Antibody edits against a Cro/CI family regulator

The target is a Cro/CI family transcriptional regulator from Comamonadaceae, possibly just one domain of it: MKKQDAIDRAGSSAALARILGIAPAAISQWGEQVPSARVWQLQVLKPEWFSQRKPSIVAPDEISRASGSELSHEVSPCR

The starting antibody Fv (chains H: and L:, each numbered sequentially; unprefixed residues are the target's): VH: QVQLVQSGAEVKKPGSSVKVSCKASGGTFRSYAISWVRQAPGQGLEWMGSIIPIYDVPNYAQKFQGRVTITADESTSTAYMELSSLRSEDTAVYYCARLETGAFQHWGQGTLVTVSS VL: DIQMTQSPSSVSASVGDRVTITCRASQGVGKFLNWYQQKPGKAPKLLIYAASTLQSGVPSRFSGSGSGTDFTLTISSLQPEDFATYYCQQILLLPTFGQGTKVEIK

In silico complex, binder last:
Amino acid sequence: MKKQDAIDRAGSSAALARILGIAPAAISQWGEQVPSARVWQLQVLKPEWFSQRKPSIVAPDEISRASGSELSHEVSPCR
Amino acid sequence: QVQLVQSGAEVKKPGSSVKVSCKASGGTFRSYAISWVRQAPGQGLEWMGSIIPIYDVPNYAQKFQGRVTITADESTSTAYMELSSLRSEDTAVYYCARLETGAFQHWGQGTLVTVSS
Amino acid sequence: DIQMTQSPSSVSASVGDRVTITCRASQGVGKFLNWYQQKPGKAPKLLIYAASTLQSGVPSRFSGSGSGTDFTLTISSLQPEDFATYYCQQILLLPTFGQGTKVEIK
Repeated sequence: MKKQDAIDRAGSSAALARILGIAPAAISQWGEQVPSARVWQLQVLKPEWFSQRKPSIVAPDEISRASGSELSHEVSPCR
Repeated sequence: QVQLVQSGAEVKKPGSSVKVSCKASGGTFRSYAISWVRQAPGQGLEWMGSIIPIYDVPNYAQKFQGRVTITADESTSTAYMELSSLRSEDTAVYYCARLETGAFQHWGQGTLVTVSS
Repeated sequence: DIQMTQSPSSVSASVGDRVTITCRASQGVGKFLNWYQQKPGKAPKLLIYAASTLQSGVPSRFSGSGSGTDFTLTISSLQPEDFATYYCQQILLLPTFGQGTKVEIK
């Protein structure tokens, strides 16, 4: 599962962080993929996301990617 | 109606590998995580790992990391669990279970794997 | 990993008794806590999911409560078919089970 696809389904990085119960900074530290344990957590929290893979609408393009907003305290994945 | 049917019992020697199958019928195979849970004689339930078929994403319990491989074949609606470097303490009943509505709602009948010299 | 600790490990009870089983998580799991019943030689059967929601076909004498770290399964009036082993399971993160509680005839 691509990180950007999960962000798009949640509506924002902040919304995805709220769904998973983690700090937004933890999401910014991920690579291009959602970590496998977080994919499991999403299967539990958002089972409707798994009925169909989200198709790519635009070619993979990182040019417009926002940067410089990742300075938040890291929080444990579980509270 | 969802049904999970597992492969038959196996007797294995220490140091070998075992591969157990779990064929799902009813419902959409690719959309639901399949987990593997084992139970040694007289012991509790132990989650081993899972796979989410639509993303081909496995997860493994730390205890089994490096010895277990879980795969899924969408064309046959079948999940597999392979456990390598078998020891006598791996003697157990191995269950597959399907995650649905936040719980393991459907279970296979179990597969007894006996590891003995 | 989230550790799940059940109490008691076993209980000896009579038909008609009220039986209470507790489950504690090493960290908060919200309401993502399930209860299973298992009889010898059988696969586990889901009783309760989301801490307190009764699975279809499960008798109303079973109830679950709690959230966060502390959870309870209650059998209000024990029946002969309820002699079994009971497991809690958190599912918020990678699943873990409690060690089980065996309910036996006194």

However plausible they seem, all structures and binding effects here are computed predictions, not measurements.

Design 1. Could you check whether H:p.Tyr32His + H:p.Thr101Lys gives the target a stronger partner than the starting antibody? Result: yes, a stronger one is predicted. In CDR-H1, H:His32 only grazes Gln43, as tyrosine did, and CDR-H3 position 101 has no lasting target contact before or after. H:Ser31 even loses its hydrogen bond to the Phe50 backbone, so the contacts do not explain the gain. This becomes the working design.

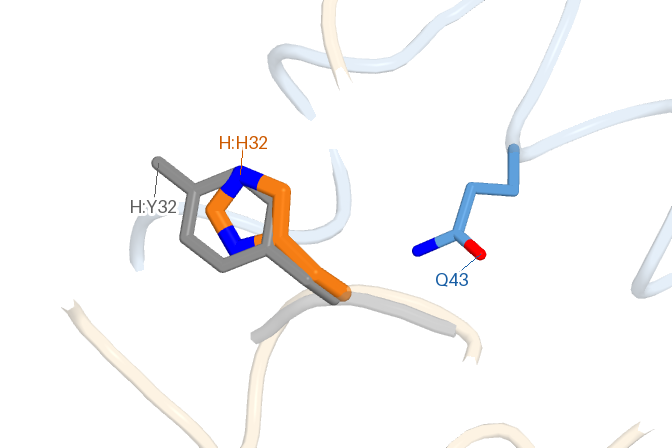
H:p.Tyr32His beside Gln43, with the old side chain gray, the new one orange and target residues blue. Each close-up shows one of several predicted models, with close polar atoms joined by dashes; only those that persist from model to model count as bonds in the text.

Design 2. Which better describes H:p.Ser31Ala + H:p.Ile52Asn + H:p.Val57Leu: a stronger binder than the working design, or a weaker one? Result: a far weaker one, by prediction. H:Ala31 lacks serine's backbone hydrogen bond to Gln43. In CDR-H2, H:Ile52 lay against Val39, Gln43 and Phe50, whereas asparagine keeps only Gln43, and H:Leu57 gives up valine's contacts with Ser36 and Val39. The antibody shifts, plausibly because less nonpolar surface is matched.

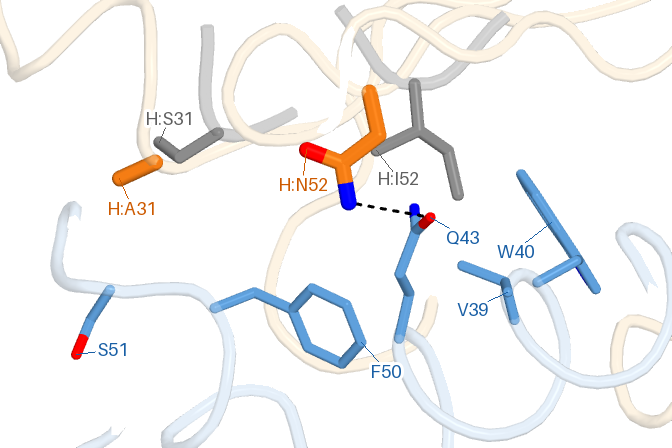
H:p.Ile52Asn and H:p.Ser31Ala with Val39, Trp40, Gln43 and Phe50.

Design 3. Compare H:p.Ile52Tyr + H:p.Tyr55Asn with the working design: which binds more tightly? Result: the working design, by a wide predicted margin. H:Tyr52 retains Gln43 and Phe50 but loses Val39. H:Asn55 merely brushes Phe50, where the tyrosine ring covered both it and Met1. The pose moves, and H:Ala33 and H:Ser50 leave Trp40. Added bulk at 52, the missing ring at 55, or both may be responsible.

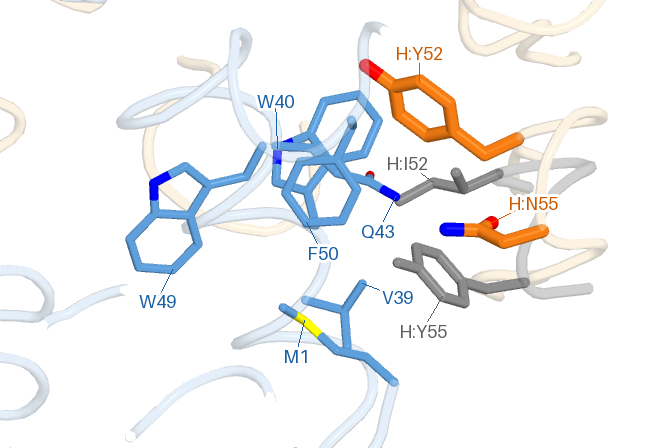
H:p.Ile52Tyr and H:p.Tyr55Asn with Met1, Val39, Gln43 and Phe50.

Design 4. Briefly: H:p.Ile52Met + H:p.Tyr55His + H:p.Leu99Trp and binding? Result: greatly impaired in the model. H:Met52 loses Val39, H:His55 loses Met1, and in CDR-H3 H:Trp99 meets Trp40 and Val44 instead of Trp40 and Gln43. Again the antibody moves and H:Ala33 and H:Ser50 part from Trp40, suggesting that longer or larger side chains fit poorly here.

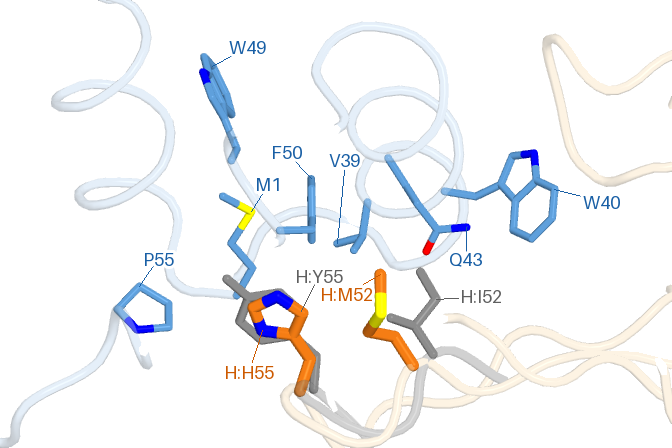
H:p.Tyr55His and H:p.Ile52Met with Met1, Val39, Gln43 and Phe50.

Design 5. Is H:p.Arg30Asn + H:p.Ser31Asn + H:p.Val57Thr predicted to bind more strongly than the working design? Result: no, it appears weaker. Replacing H:Arg30 removes a positive charge near Arg53, and H:Asn31 keeps the Gln43 bond while adding one to the Phe50 backbone. Both look helpful, but the more polar H:Thr57 loses Val39 and H:Ile52 loses Phe50. The lost packing may matter more, even though H:Tyr55 now reaches Val39.

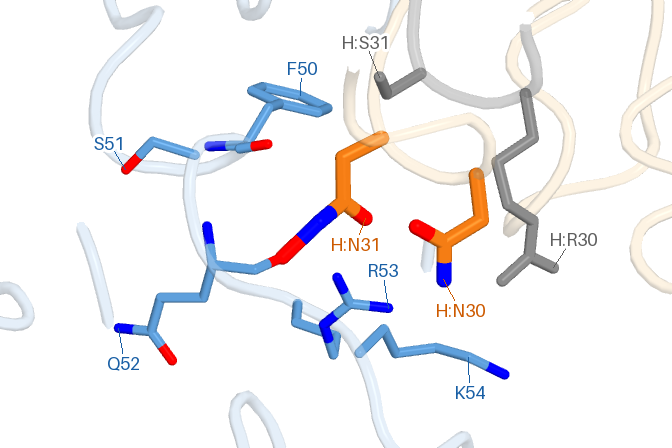
H:p.Ser31Asn and H:p.Arg30Asn with Phe50, Ser51, Gln52 and Arg53.

Design 6. Estimate whether H:p.Ile52Thr + H:p.Ile54Phe + L:p.Ile91Val improves, impairs or maintains binding. Result: it likely improves predicted binding. H:Thr52, branched like isoleucine but carrying a hydroxyl, still touches Val39 and Phe50 and now hydrogen-bonds to Gln43. H:Phe54 trades isoleucine's Arg53 contacts for packing against Phe50 and Ser51, and H:Ser31 regains its Phe50 backbone bond. In CDR-L3, L:Val91 preserves the contacts with Trp40 and Val44. Pairing a polar group with Gln43 and a ring with Phe50 may explain the gain, though no edit is isolated. All three enter the working design.

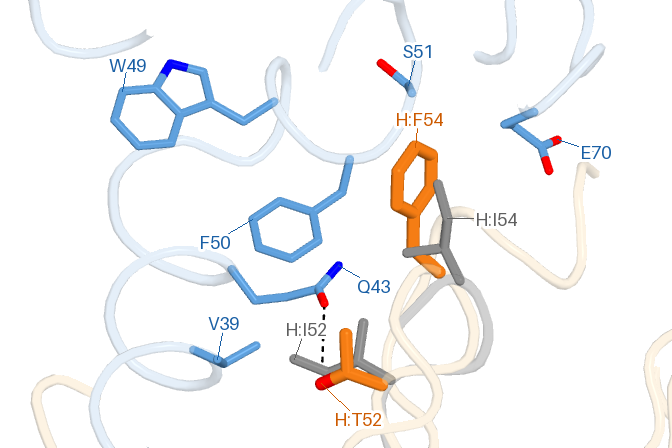
H:p.Ile52Thr and H:p.Ile54Phe with Val39, Gln43, Phe50 and Ser51.

Design 7. Would H:p.Asn59Val + L:p.Phe32Met + L:p.Leu94Thr give the target a stronger partner than the working design? Result: no, a much weaker one is expected. H:Asn59, in CDR-H2, hydrogen-bonded to Ser36 and the backbone of Ser36 and Ala37; valine's side chain cannot, and simply rests against Ser36 and Trp40. L:Thr94 loses Trp40, while L:Met32 in CDR-L1 keeps Val44 and Leu45. H:Ser31 also loses its bonds. The loss probably reflects both missing polar anchors and poorer cover of Trp40.

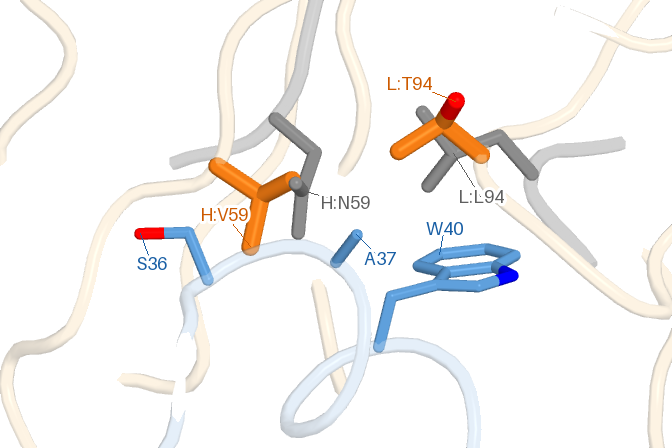
H:p.Asn59Val and L:p.Leu94Thr with Ser36, Ala37 and Trp40.

Design 8. Is H:p.Ser31Asn + H:p.Val57Leu + L:p.Leu94Pro better described as stronger or weaker than the working design? Result: far weaker, as modelled. H:Leu57 keeps valine's partners, but H:Asn31 touches Phe50 without serine's hydrogen bonds, and L:Pro94 abandons Ala37 and Trp40. L:Leu93 takes over those two in a shifted pose, yet H:Thr52 and H:Phe54 come off Phe50. The rigid proline may reshape CDR-L3, although its effect cannot be separated.

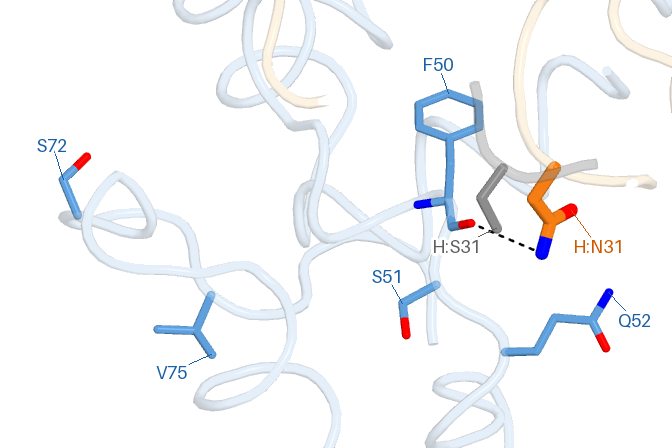
H:p.Ser31Asn with Phe50, Ser51 and Gln52.

Design 9. Compare H:p.Ser35Glu + L:p.Leu92Ile with the working design: which holds the target more tightly? Result: the working design is predicted to. H:Ser35 lay at the edge of Trp40, and L:Leu92 lightly touched Gln41 and Leu45. The antibody now docks differently, with H:Glu35 bonding to Ser36 and L:Ile92 meeting Ile22, Ala26 and Trp30. A long, charged side chain beside Trp40 may be incompatible with the earlier pose.

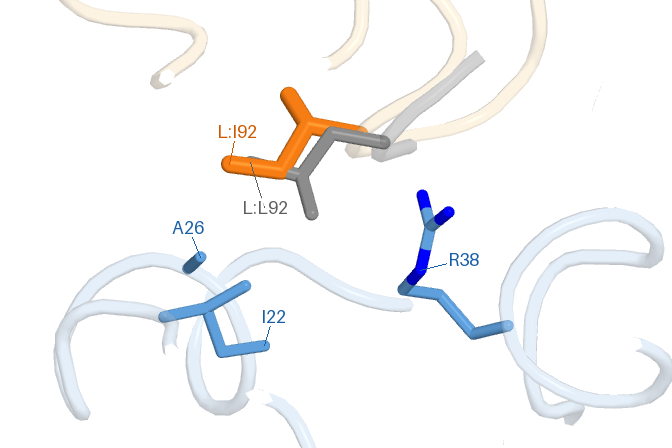
L:p.Leu92Ile with Ile22, Ala26 and Arg38, the old binder overlaid on the new pose.

Design 10. In brief: H:p.Arg30Ser + H:p.Ser31Asp + H:p.Val57Ile and binding? Result: predicted binding is impaired. H:Ser30 and H:Asp31 gain hydrogen bonds to Gln52, and H:Ile57 keeps Ser36 and Val39. However, the bond from position 31 to the Phe50 backbone disappears, H:Thr52 loses Val39, and H:Phe54 loses Phe50. New bonds to a target loop seem poor compensation for that packing.

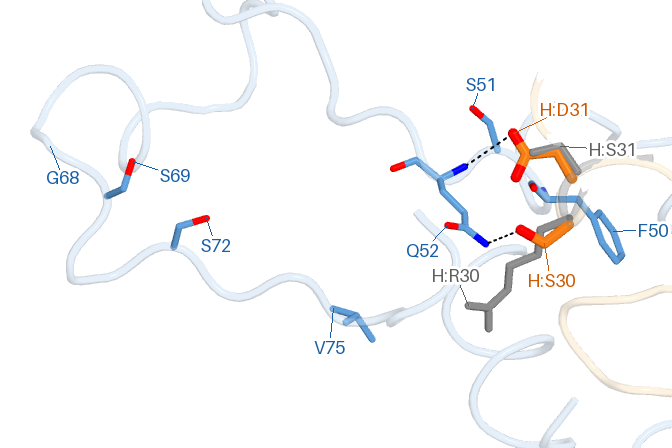
H:p.Ser31Asp and H:p.Arg30Ser with Phe50, Ser51 and Gln52.

Design 11. Is H:p.Arg30Tyr + H:p.Ser31Tyr predicted to bind more strongly than the working design? Result: no, it appears to bind more weakly. H:Tyr30, like arginine, finds no stable partner. H:Tyr31 keeps the Gln43 bond and leans on Phe50 instead of bonding to its backbone. H:Thr52 and H:Phe54 both lose Phe50, suggesting that the larger residue competes with CDR-H2 for that ring.

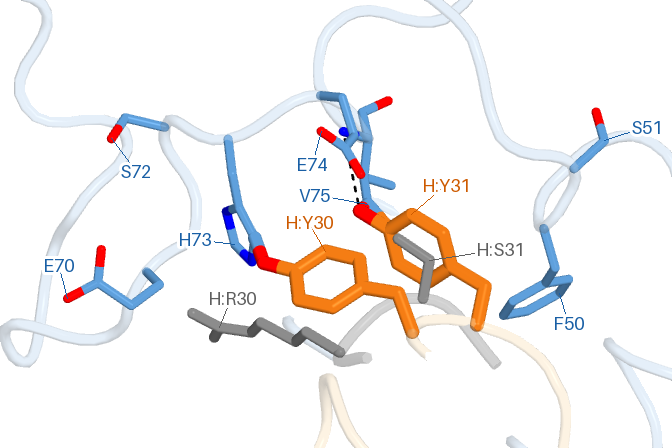
H:p.Ser31Tyr and H:p.Arg30Tyr with Phe50, Ser51 and Glu70.

Design 12. Would you estimate that H:p.Leu99Ser + H:p.Glu100Gln improves, impairs or maintains binding? Result: it likely impairs it severely, according to the prediction. H:Leu99 sat against Trp40 and Gln43, whereas the small, polar serine hardly reaches Trp40. Position 100 stays clear of the target. The pose slips and H:Ser31 loses its bonds, consistent with leucine supporting the surrounding interface.

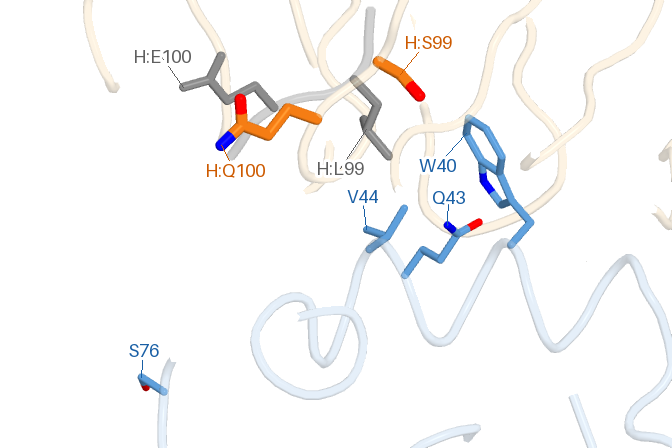
H:p.Leu99Ser and H:p.Glu100Gln with Trp40, Gln43 and Val44.

Design 13. Could you check whether H:p.Ala33Gly + H:p.Val57Ile + H:p.Leu99Ile makes a stronger partner than the working design? Result: no, a far weaker one is predicted. H:Ala33 and H:Leu99 both contacted Trp40 and Gln43, and H:Val57 contacted Ser36 and Val39. No reliable binding arrangement emerges, so new contacts cannot be read. Removing alanine's methyl while moving leucine's branch point may spoil the fit around Trp40.

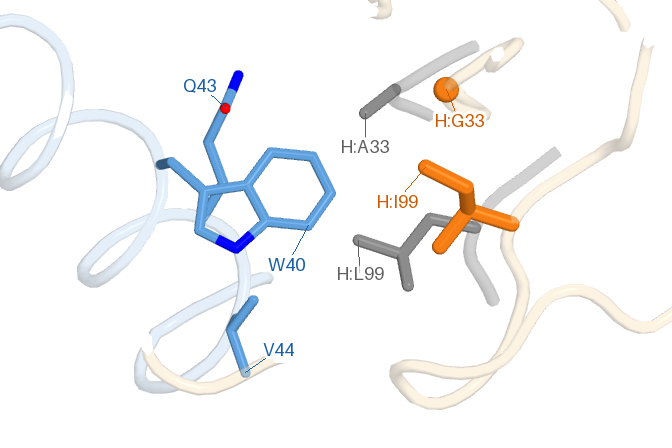
H:p.Leu99Ile and H:p.Ala33Gly with Trp40, Gln43 and Val44.

Design 14. Which describes H:p.Phe54Gly + H:p.Leu99Asn + L:p.Leu93Thr relative to the working design: stronger or weaker? Result: much weaker in the prediction. Glycine removes the ring that met Phe50, and asparagine puts a polar group where leucine met Trp40. L:Leu93 had bonded to Trp40 through its backbone. The new pose is too uncertain to interpret, but stripping nonpolar surface from both aromatic partners is a plausible cause.

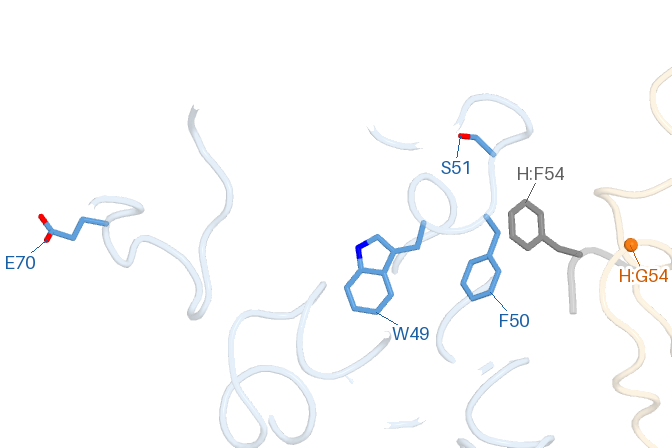
H:p.Phe54Gly with Trp49, Phe50 and Ser51.

Design 15. Compare H:p.Glu100Ala + L:p.Gly30Ser + L:p.Leu93Phe with the working design: which binds more tightly? Result: the variant, by prediction. Neither heavy position 100 nor light position 30, in CDR-L1, has a persistent target contact before or after. L:Phe93 keeps the backbone bond to Trp40, which needs no particular side chain. The pose adjusts and H:Phe104 leaves Trp40, so these contacts offer no clear explanation. The three edits join the working design.

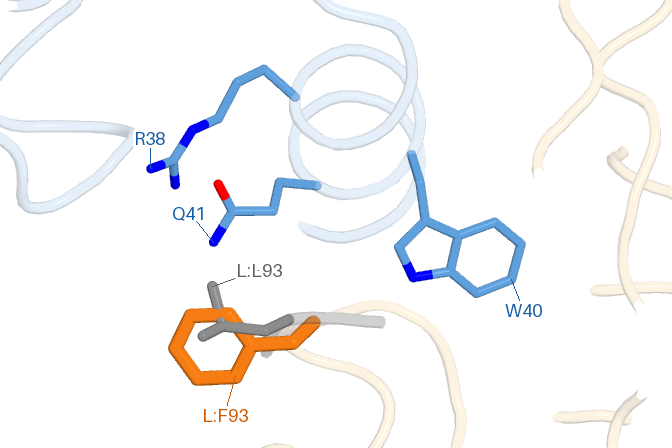
L:p.Leu93Phe with Arg38, Trp40 and Gln41.

Design 16. Briefly: H:p.Leu99Gln + H:p.Lys101Arg and binding? Result: modelled binding is strongly impaired. H:Gln99 still touches Trp40, and H:Arg101, like lysine, does not engage the target. Yet the antibody moves, H:Ala33 loses Trp40, and H:Ser31 loses its hydrogen bonds. Merely reaching Trp40 seems insufficient; leucine's shape and nonpolar character may both count.

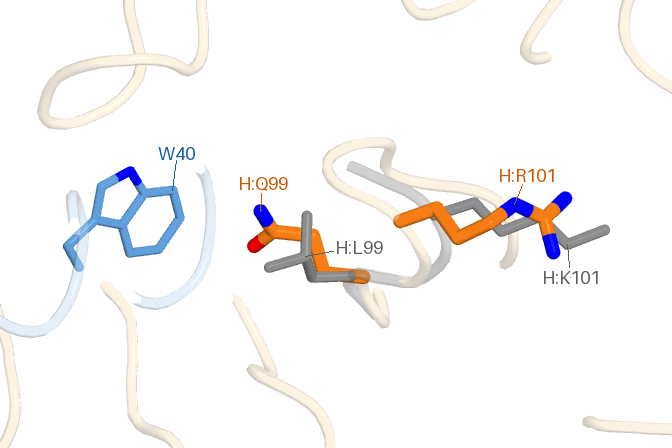
H:p.Leu99Gln and H:p.Lys101Arg with Trp40, the old binder overlaid on the new pose.

Design 17. Is H:p.Thr52Ser + H:p.Phe54Ile predicted to bind more strongly than the working design? Result: no, it appears comparable. H:Ser52 keeps the Gln43 hydrogen bond but loses Phe50. H:Ile54 still covers Phe50, though not Ser51 or Arg53, and H:Tyr55 gains a bond to the Trp49 backbone. A hydroxyl at 52 with a nonpolar residue at 54 may suffice. The working design is unchanged.

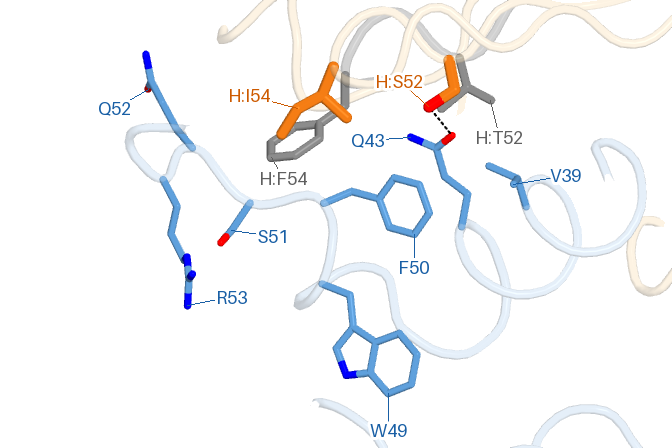
H:p.Phe54Ile and H:p.Thr52Ser with Gln43, Trp49, Phe50 and Arg53.

The best overall is design 15, which includes the edits of designs 1 and 6. It has a confidently modelled interface and is predicted to bind far better than the starting antibody: VH: QVQLVQSGAEVKKPGSSVKVSCKASGGTFRSHAISWVRQAPGQGLEWMGSITPFYDVPNYAQKFQGRVTITADESTSTAYMELSSLRSEDTAVYYCARLAKGAFQHWGQGTLVTVSS VL: DIQMTQSPSSVSASVGDRVTITCRASQGVSKFLNWYQQKPGKAPKLLIYAASTLQSGVPSRFSGSGSGTDFTLTISSLQPEDFATYYCQQVLFLPTFGQGTKVEIK

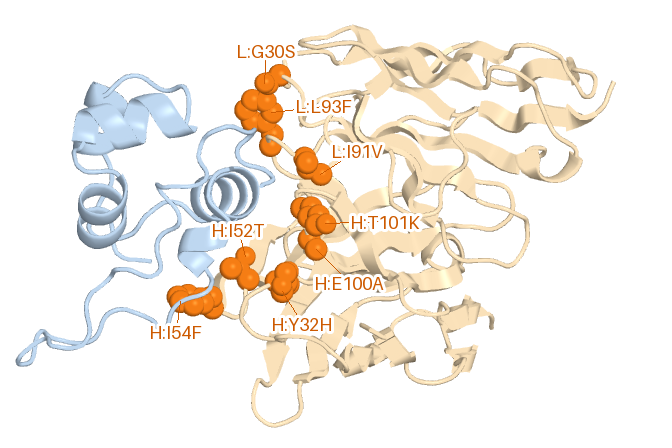
The final complex, with the target pale blue, the binder pale orange and side chains differing from the start as orange spheres.

The predictions favor a binder that encloses Trp40 and covers Phe50. Around Trp40, they favor small residues at H:Ala33 and H:Ser50, nonpolar side chains at H:Leu99, L:Val91, L:Leu94 and L:Pro95, and backbone hydrogen bonds from light positions 91 and 93. Phe50 suits phenylalanine or isoleucine at heavy position 54, alongside H:Tyr55. H:Val57 covers Ser36 and Val39, and L:Phe32 covers Val44 and Leu45. The favored polar anchors are compact: H:Ser31 for Gln43 and the Phe50 backbone, threonine or serine at heavy position 52 for Gln43, and H:Asn59 for Ser36 and Ala37.

The predictions disfavor bulk at heavy positions 31 and 52, and new peripheral hydrogen bonds gained at the expense of packing on Val39 or Phe50. Every design replacing H:Leu99 fared far worse, and every one replacing H:Ser31 or H:Val57 also lost ground. Since edits always came in groups, these preferences are inferences from recurring patterns.